Interviewer: What is the target?

Designer: RsfS, a bacterial ribosomal silencing factor, here from the Terrabacteria group.

Interviewer: The target sequence is MKKYKKVVEVLDDLKVKDIKVYDFNKTSPFYDYFVIATVNERQANAAANNLKQEFKDKIKNIEGKSSGWVLVDMGDIIIHLFRSEEREFYGLDKMLYGLLVKEV

The starting design, a 76-residue minibinder, is MRLYPIGSPSPLTAPTAYLYQDGDEVAFISPAEDRPVIARFRYDKETRRLDVLEVTDPNGEPLDEFLEPYRGIVVQ

In silico complex, binder last:
Amino acid sequence: MKKYKKVVEVLDDLKVKDIKVYDFNKTSPFYDYFVIATVNERQANAAANNLKQEFKDKIKNIEGKSSGWVLVDMGDIIIHLFRSEEREFYGLDKMLYGLLVKEV
Amino acid sequence: MRLYPIGSPSPLTAPTAYLYQDGDEVAFISPAEDRPVIARFRYDKETRRLDVLEVTDPNGEPLDEFLEPYRGIVVQ
């Protein structure tokens, strides 16, 4: 079972939009996966709370709340919760296109 | 992980996302004054230091006014 599967389940239960997983294939010196989703403010808060409840001390840090980009650091997995406008604006999906996991 | 200015007890507060590695160089994207910036660093894995090489916009245009916050960073 892939490390990110439970993260995707938590997010999917909250009906967030357009969940994408990017696999660095051990090329990053910092972490292994991004999980990126589009959220509204309520979903971002719920996701942060539910991830903390599910993963407890594996959640190392949560950053950036009111900016439309919330980053949840789980060590090997970094979760990016974007408002729709910010997701397009920062363009991570475009920059990481070749790393997209096809079956999540 | 967090990015810390050397000698500071406080990390950089803006969200910062790794993008790619090219040899000993790594790139991160982050907001600066409501715009995306890409910071490229030389990474020394022994010391965990990031030495800034360039800050650009996503199109590669230099944004030298944003270099100072990235001078002397430690990954912790």

Where do they meet?

Designer: On a largely hydrophobic face of the target, spanning a loop with P29, F30 and Y31, strands carrying F34, E63, W69 and L71, and a helical patch with F89, Y90 and M95. Every structure and every gain or loss in binding here is computed, not measured.

Interviewer: Each mutant is compared with the working design, the best so far. What does M1I/L19N/P36I do to the binder?

Designer: It ranks far lower, with no reliable binding pose. Originally, M1 lies against target F30 and Y31, L19 against M95, and P36 against F89 and Y90. Asparagine may be too polar beside methionine, but the three effects cannot be separated.

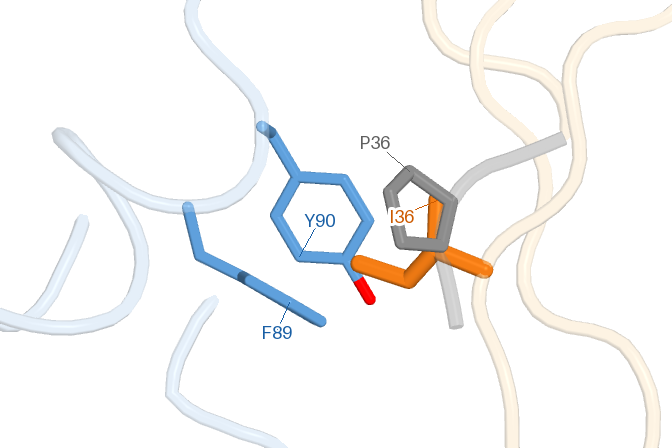
P36I overlaid on the earlier pose near target F89 and Y90, with the old side chain gray, the new one orange and target residues blue. The close-ups each come from a single predicted structure, whose polar contacts are dashed; some don't hold up in repeat predictions, and the text doesn't count them.

Interviewer: And P15I/Q21S/P31A?

Designer: Predicted affinity is higher, and this becomes the working design. Loop residue I15 keeps proline's contacts with target W69 and L71 and adds E63, plausibly through its longer reach. A31 still meets W69 and Y90. S21 only grazes T27 and P29, where glutamine rested on P29, and binder A17 loses target F34. The gain belongs to the set.

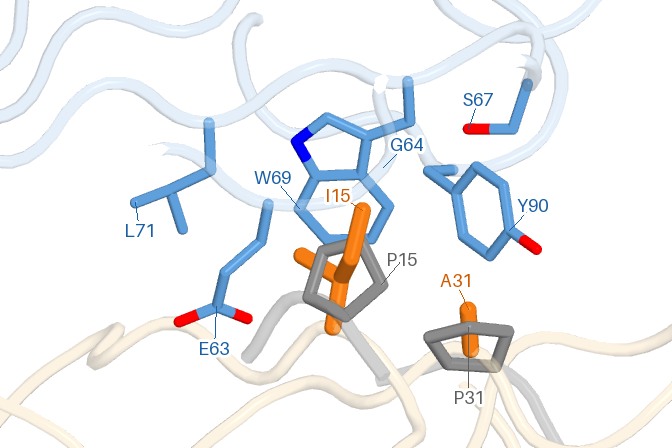
P15I and P31A with target E63, W69, L71 and Y90.

Interviewer: What about A17V/I38V/Y43Q?

Designer: Computed binding drops sharply, and the binder cannot be placed with confidence. These strand positions touched target W69, M95 and the P29–F30 pair, respectively. Valine may crowd alanine's spot, while the other substitutions remove hydrophobic surface.

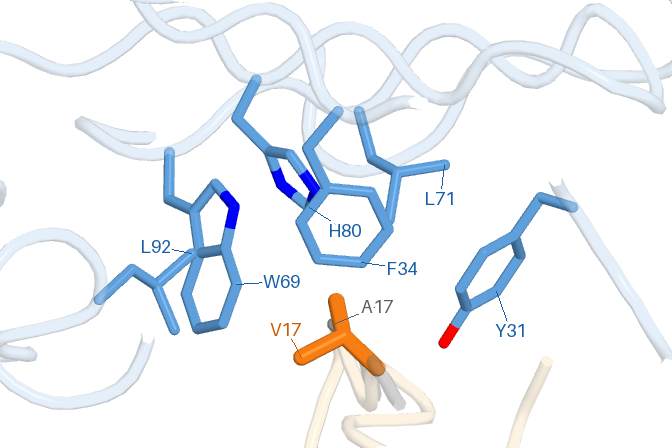
A17V among target F34, W69 and L71.

Interviewer: How does I15D/Y18D fare?

Designer: It comes out far behind in the prediction, without a dependable pose. Binder Y18, on the second strand, was nestled among target F24, S28, P29, F30 and Y31. Burying a charge there is probably costly, and D15 could also repel target E63.

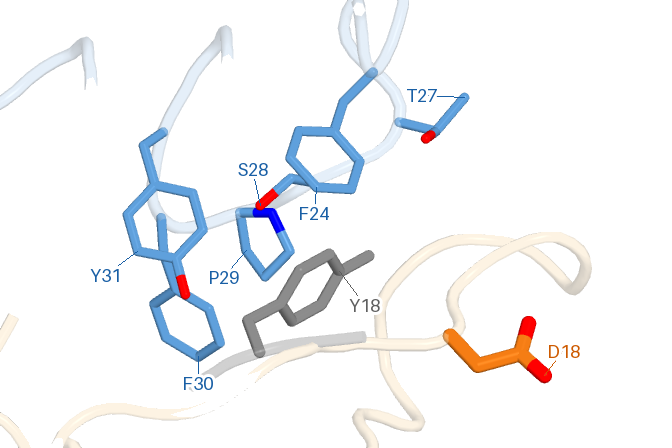
Y18D overlaid on the earlier pose beside target F24, F30 and Y31.

Interviewer: What happens with F28Y/P36M?

Designer: The modelled interaction gets much weaker, and no clear pose emerges. Strand residue F28 met target F30, where an added hydroxyl may lack a partner. Replacing P36 could also loosen the loop facing F89 and Y90, since proline restrains the backbone.

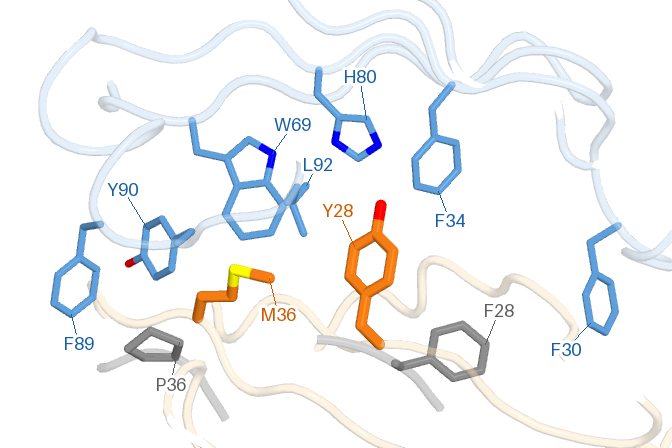
P36M and F28Y with target F30, F89 and Y90.

Interviewer: Take R2Y/I15M/P36V.

Designer: That mutant ranks much lower, its placement uncertain. R2, on the first strand, touched target N61 and formed a salt bridge with E63, which tyrosine cannot do. Both loop substitutions stay nonpolar but change shape, so they may contribute too.

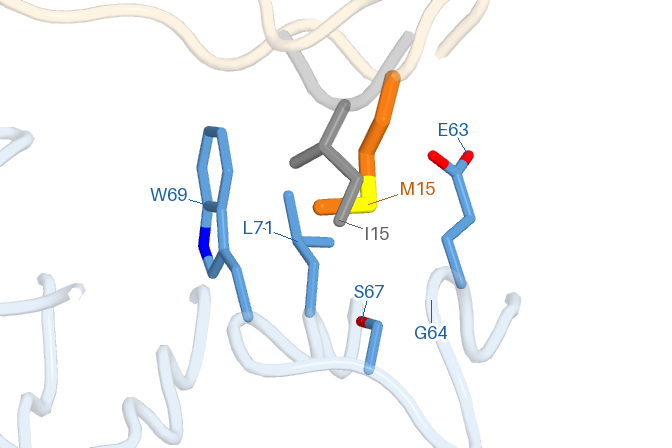
I15M near target E63, W69 and L71.

Interviewer: And R2H/A31V/I38T?

Designer: Predicted affinity is far lower, with no trustworthy pose. Histidine, shorter and mostly neutral, is an unlikely substitute in the salt bridge to target E63. V31 adds bulk where alanine met W69 and Y90, and T38 brings polarity to a position that touched M95.

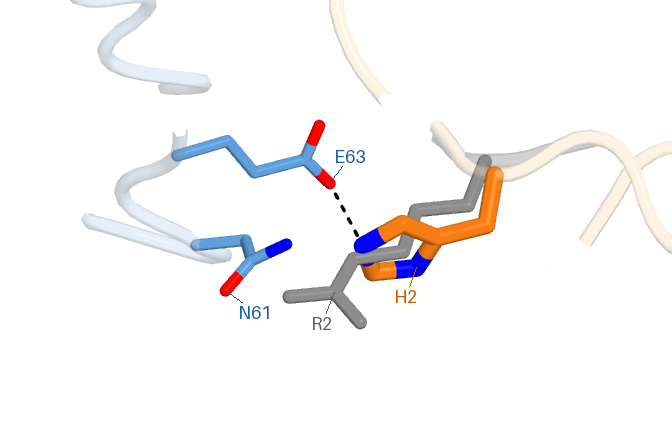
R2H beside target N61 and E63.

Interviewer: What does I15E/Y18D give?

Designer: A large fall in computed binding, again with no settled pose. Lengthening the acid at position 15 brings no rescue beside target E63, W69 and L71. Both acidic mutants share Y18D, though, which could account for either result.

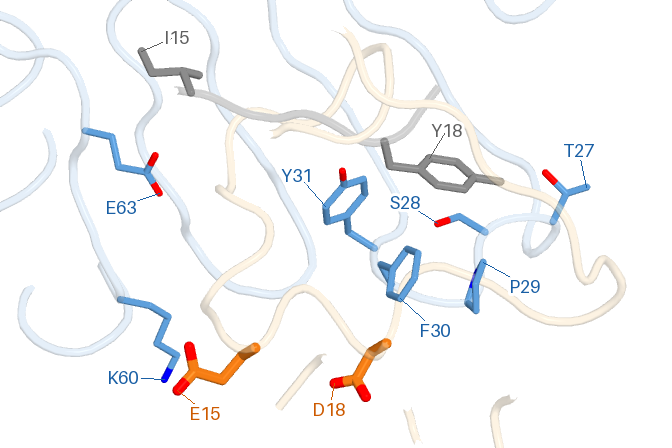
Y18D and I15E overlaid on the earlier pose with target F30, Y31 and E63.

Interviewer: How about M1P/A17W/P36F?

Designer: It falls well behind in the prediction, leaving the pose unresolved. M1 made a backbone hydrogen bond to target D73, which proline's ring might disturb. Tryptophan is probably too large for alanine's place against W69, and F36 gives up the loop proline.

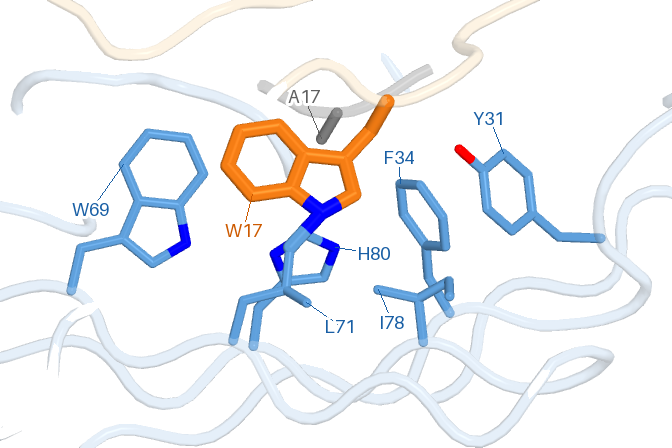
A17W among target F34, W69 and H80.

Interviewer: Where does R2G/L19I/P36I land?

Designer: Far lower in the ranking, with no convincing pose. Glycine removes the side chain that paired with target E63, and P36 is replaced again. Isoleucine is a mild change at the strand position facing M95, and its own effect is hidden here.

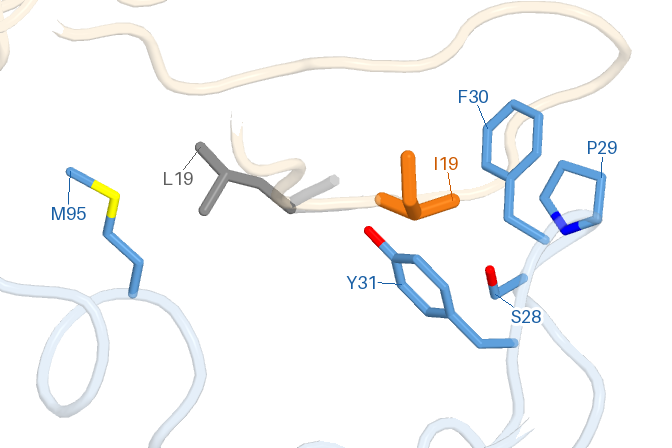
L19I overlaid on the earlier pose near target M95.

Interviewer: What of M1K/F28L?

Designer: The modelled interaction weakens greatly, and the binder's position is unclear. Both original residues touched target F30. A charge at one and the loss of a ring at the other may leave that phenylalanine poorly covered.

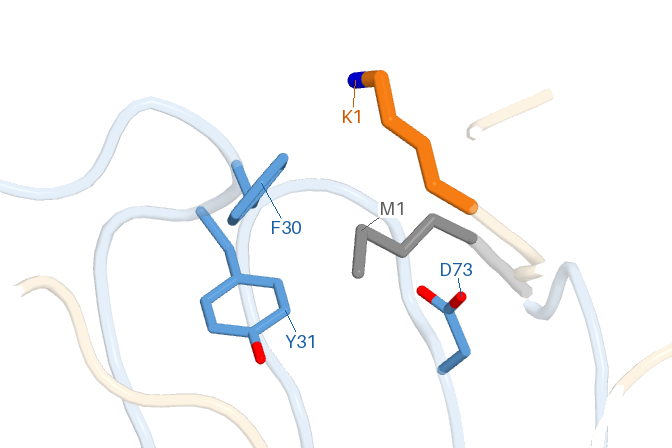
M1K overlaid on the earlier pose with target F30, Y31 and D73.

Interviewer: And I38L/Y43I?

Designer: Computed binding goes down steeply, with no firm pose. Both sit on the fourth strand, where I38 met target M95 and Y43 met P29 and F30. Isoleucine may be unable to replace tyrosine's broad face, though I38L could also matter.

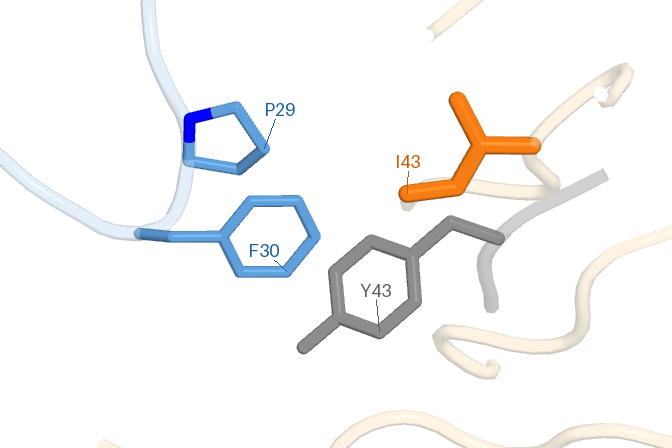
Y43I beside target P29 and F30.

Interviewer: What does the prediction say for M1K/I15M?

Designer: Affinity is predicted to be much lower. K1 keeps the backbone hydrogen bond to target D73 but loses F30 and Y31. M15 retains E63 and W69 but loses L71. Both give up hydrophobic contact, which probably explains the drop.

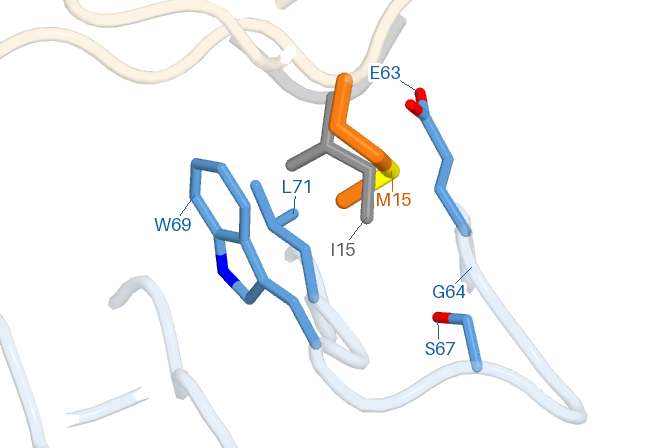
I15M with target E63, W69 and L71.

Interviewer: How does P5K/Y18L compare?

Designer: It comes out ahead in the prediction and is the new working design. L18 loses target P29 but keeps F24, S28, F30 and Y31, and forms a backbone hydrogen bond to Y31, as in the starting design. Binder A17 regains F34, while binder P58 leaves M95. Leucine may let the strand sit more snugly. Position 5, on the first strand, has no lasting target contact either way, but could help indirectly.

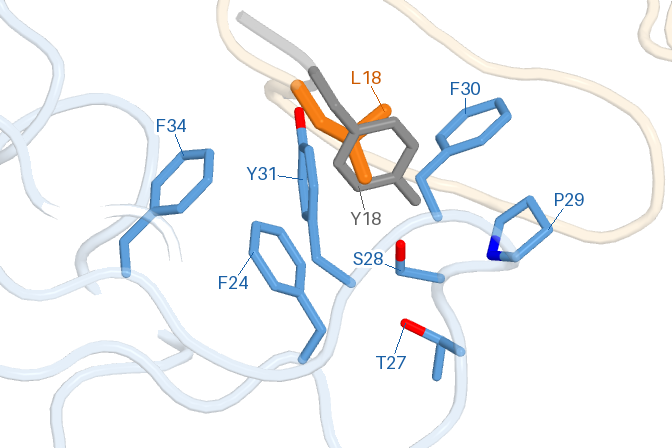
Y18L among target F24, S28, F30 and Y31.

Interviewer: Then I15V/L18N?

Designer: The mutant ranks far lower. N18 hydrogen-bonds to target S28 and still holds Y31, but loses F24 and F30. The shorter V15 has no steady contact, and binder A17 loses W69. Binder R2 trades close contact with E63 for a hydrogen bond to N61. New hydrogen bonds apparently cannot repay the lost hydrophobic burial.

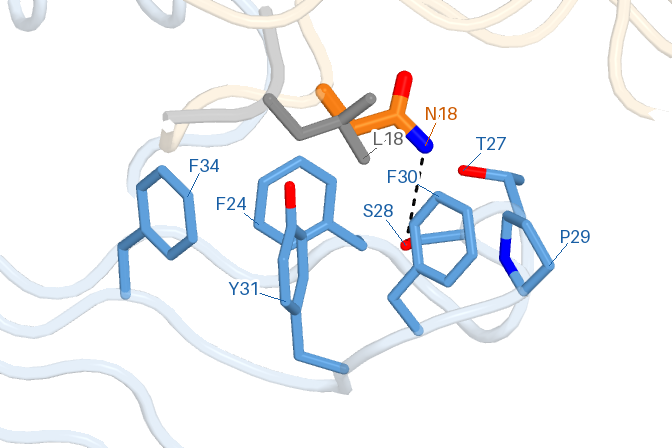
L18N with target F24, S28, F30 and Y31.

Interviewer: What about L19V/Q76R?

Designer: Computed binding goes up, so both substitutions carry forward into the working design. V19 touches target M95 as leucine did, while binder I38 loses its contact there. Position 76, on the last strand, has no persistent target contact before or after. Valine suits strands, but the contacts do not explain the gain.

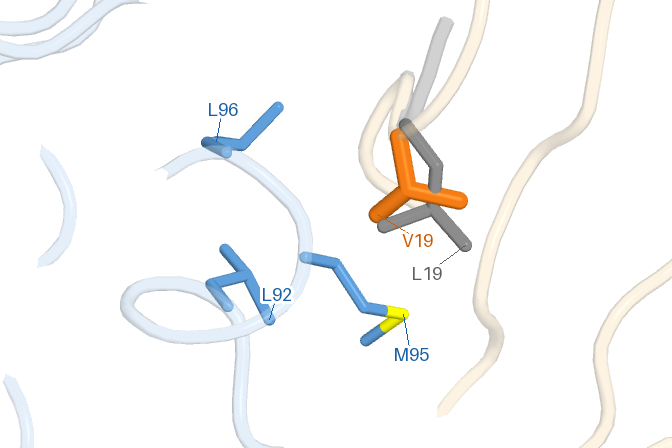
L19V near target L92, M95 and L96.

Interviewer: And L18G/P36R?

Designer: Predicted affinity falls a long way, and no reliable pose remains. Glycine leaves no side chain among target F24, F30 and Y31. Arginine replaces a compact, rigid contact with F89 and Y90 with a long, charged one. Either could be costly.

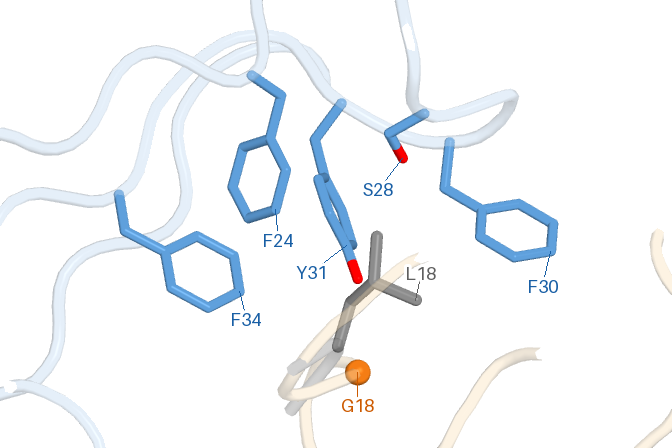
L18G beside target F24, F30 and Y31.

Interviewer: What comes of A17V/S21I?

Designer: A much weaker modelled interaction. V17 adds target H80 to F34 and W69, but the binder shifts, with L18 losing F24 and S28, and R2 losing close contact with E63. In the working design, strand residue S21 hydrogen-bonds to the backbone of target T27, whereas I21 makes no stable contact. Crowding and the missing hydroxyl may both matter.

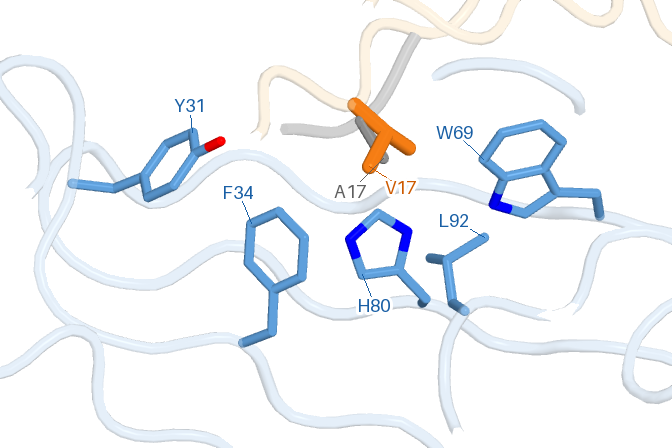
A17V among target F34, W69 and H80.

Interviewer: How does S21F/D34S do?

Designer: It comes out far behind in the prediction. F21 reaches target M95 but gives up the T27 hydrogen bond, and binder L18 loses S28. In a binder loop, S34 loses aspartate's faint contact with F89. As with S21I, a bulky residue may loosen the hold on the target loop.

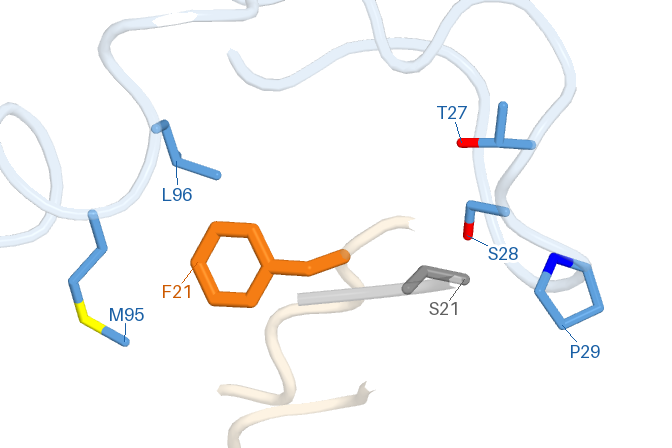
S21F with target T27, P29 and M95.

Interviewer: Which design is best overall?

Designer: The one carrying P5K/P15I/Y18L/L19V/Q21S/P31A/Q76R. It ranks far higher than the start, with a confidently predicted interface.

Its sequence is MRLYKIGSPSPLTAITALVYSDGDEVAFISAAEDRPVIARFRYDKETRRLDVLEVTDPNGEPLDEFLEPYRGIVVR

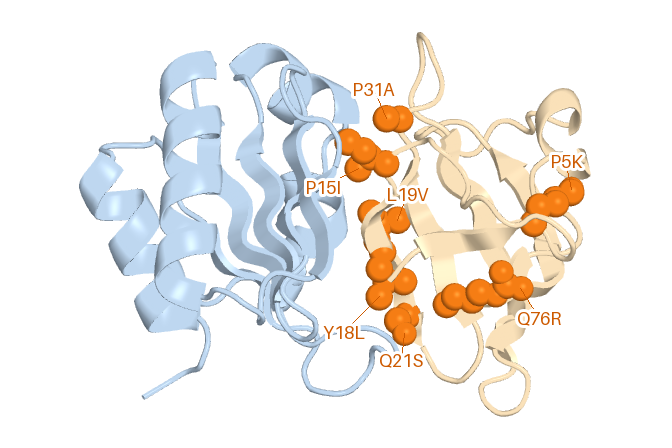
The final complex, with the target pale blue, the binder pale orange and the substituted side chains as orange spheres.

Interviewer: So what does this target want from a binder?

Designer: The predictions favor closely fitted hydrophobic side chains. Binder L18 sits among target F24, F30 and Y31, with M1, V26, F28, Y43 and V75 also covering F30. I15 spans W69 and L71, alongside small alanines at 17 and 31. V19 and I29 meet M95, and P36 meets F89 and Y90. The polar links are R2 to target E63, S21 to the T27 backbone, and backbone hydrogen bonds from M1 to D73 and L18 to Y31.

They disfavor acids at 15 and 18, a small or polar residue at 18, bulk at 17 and 21, and replacing M1, R2 or P36. Every mutant combined substitutions, so each of these preferences is an inference.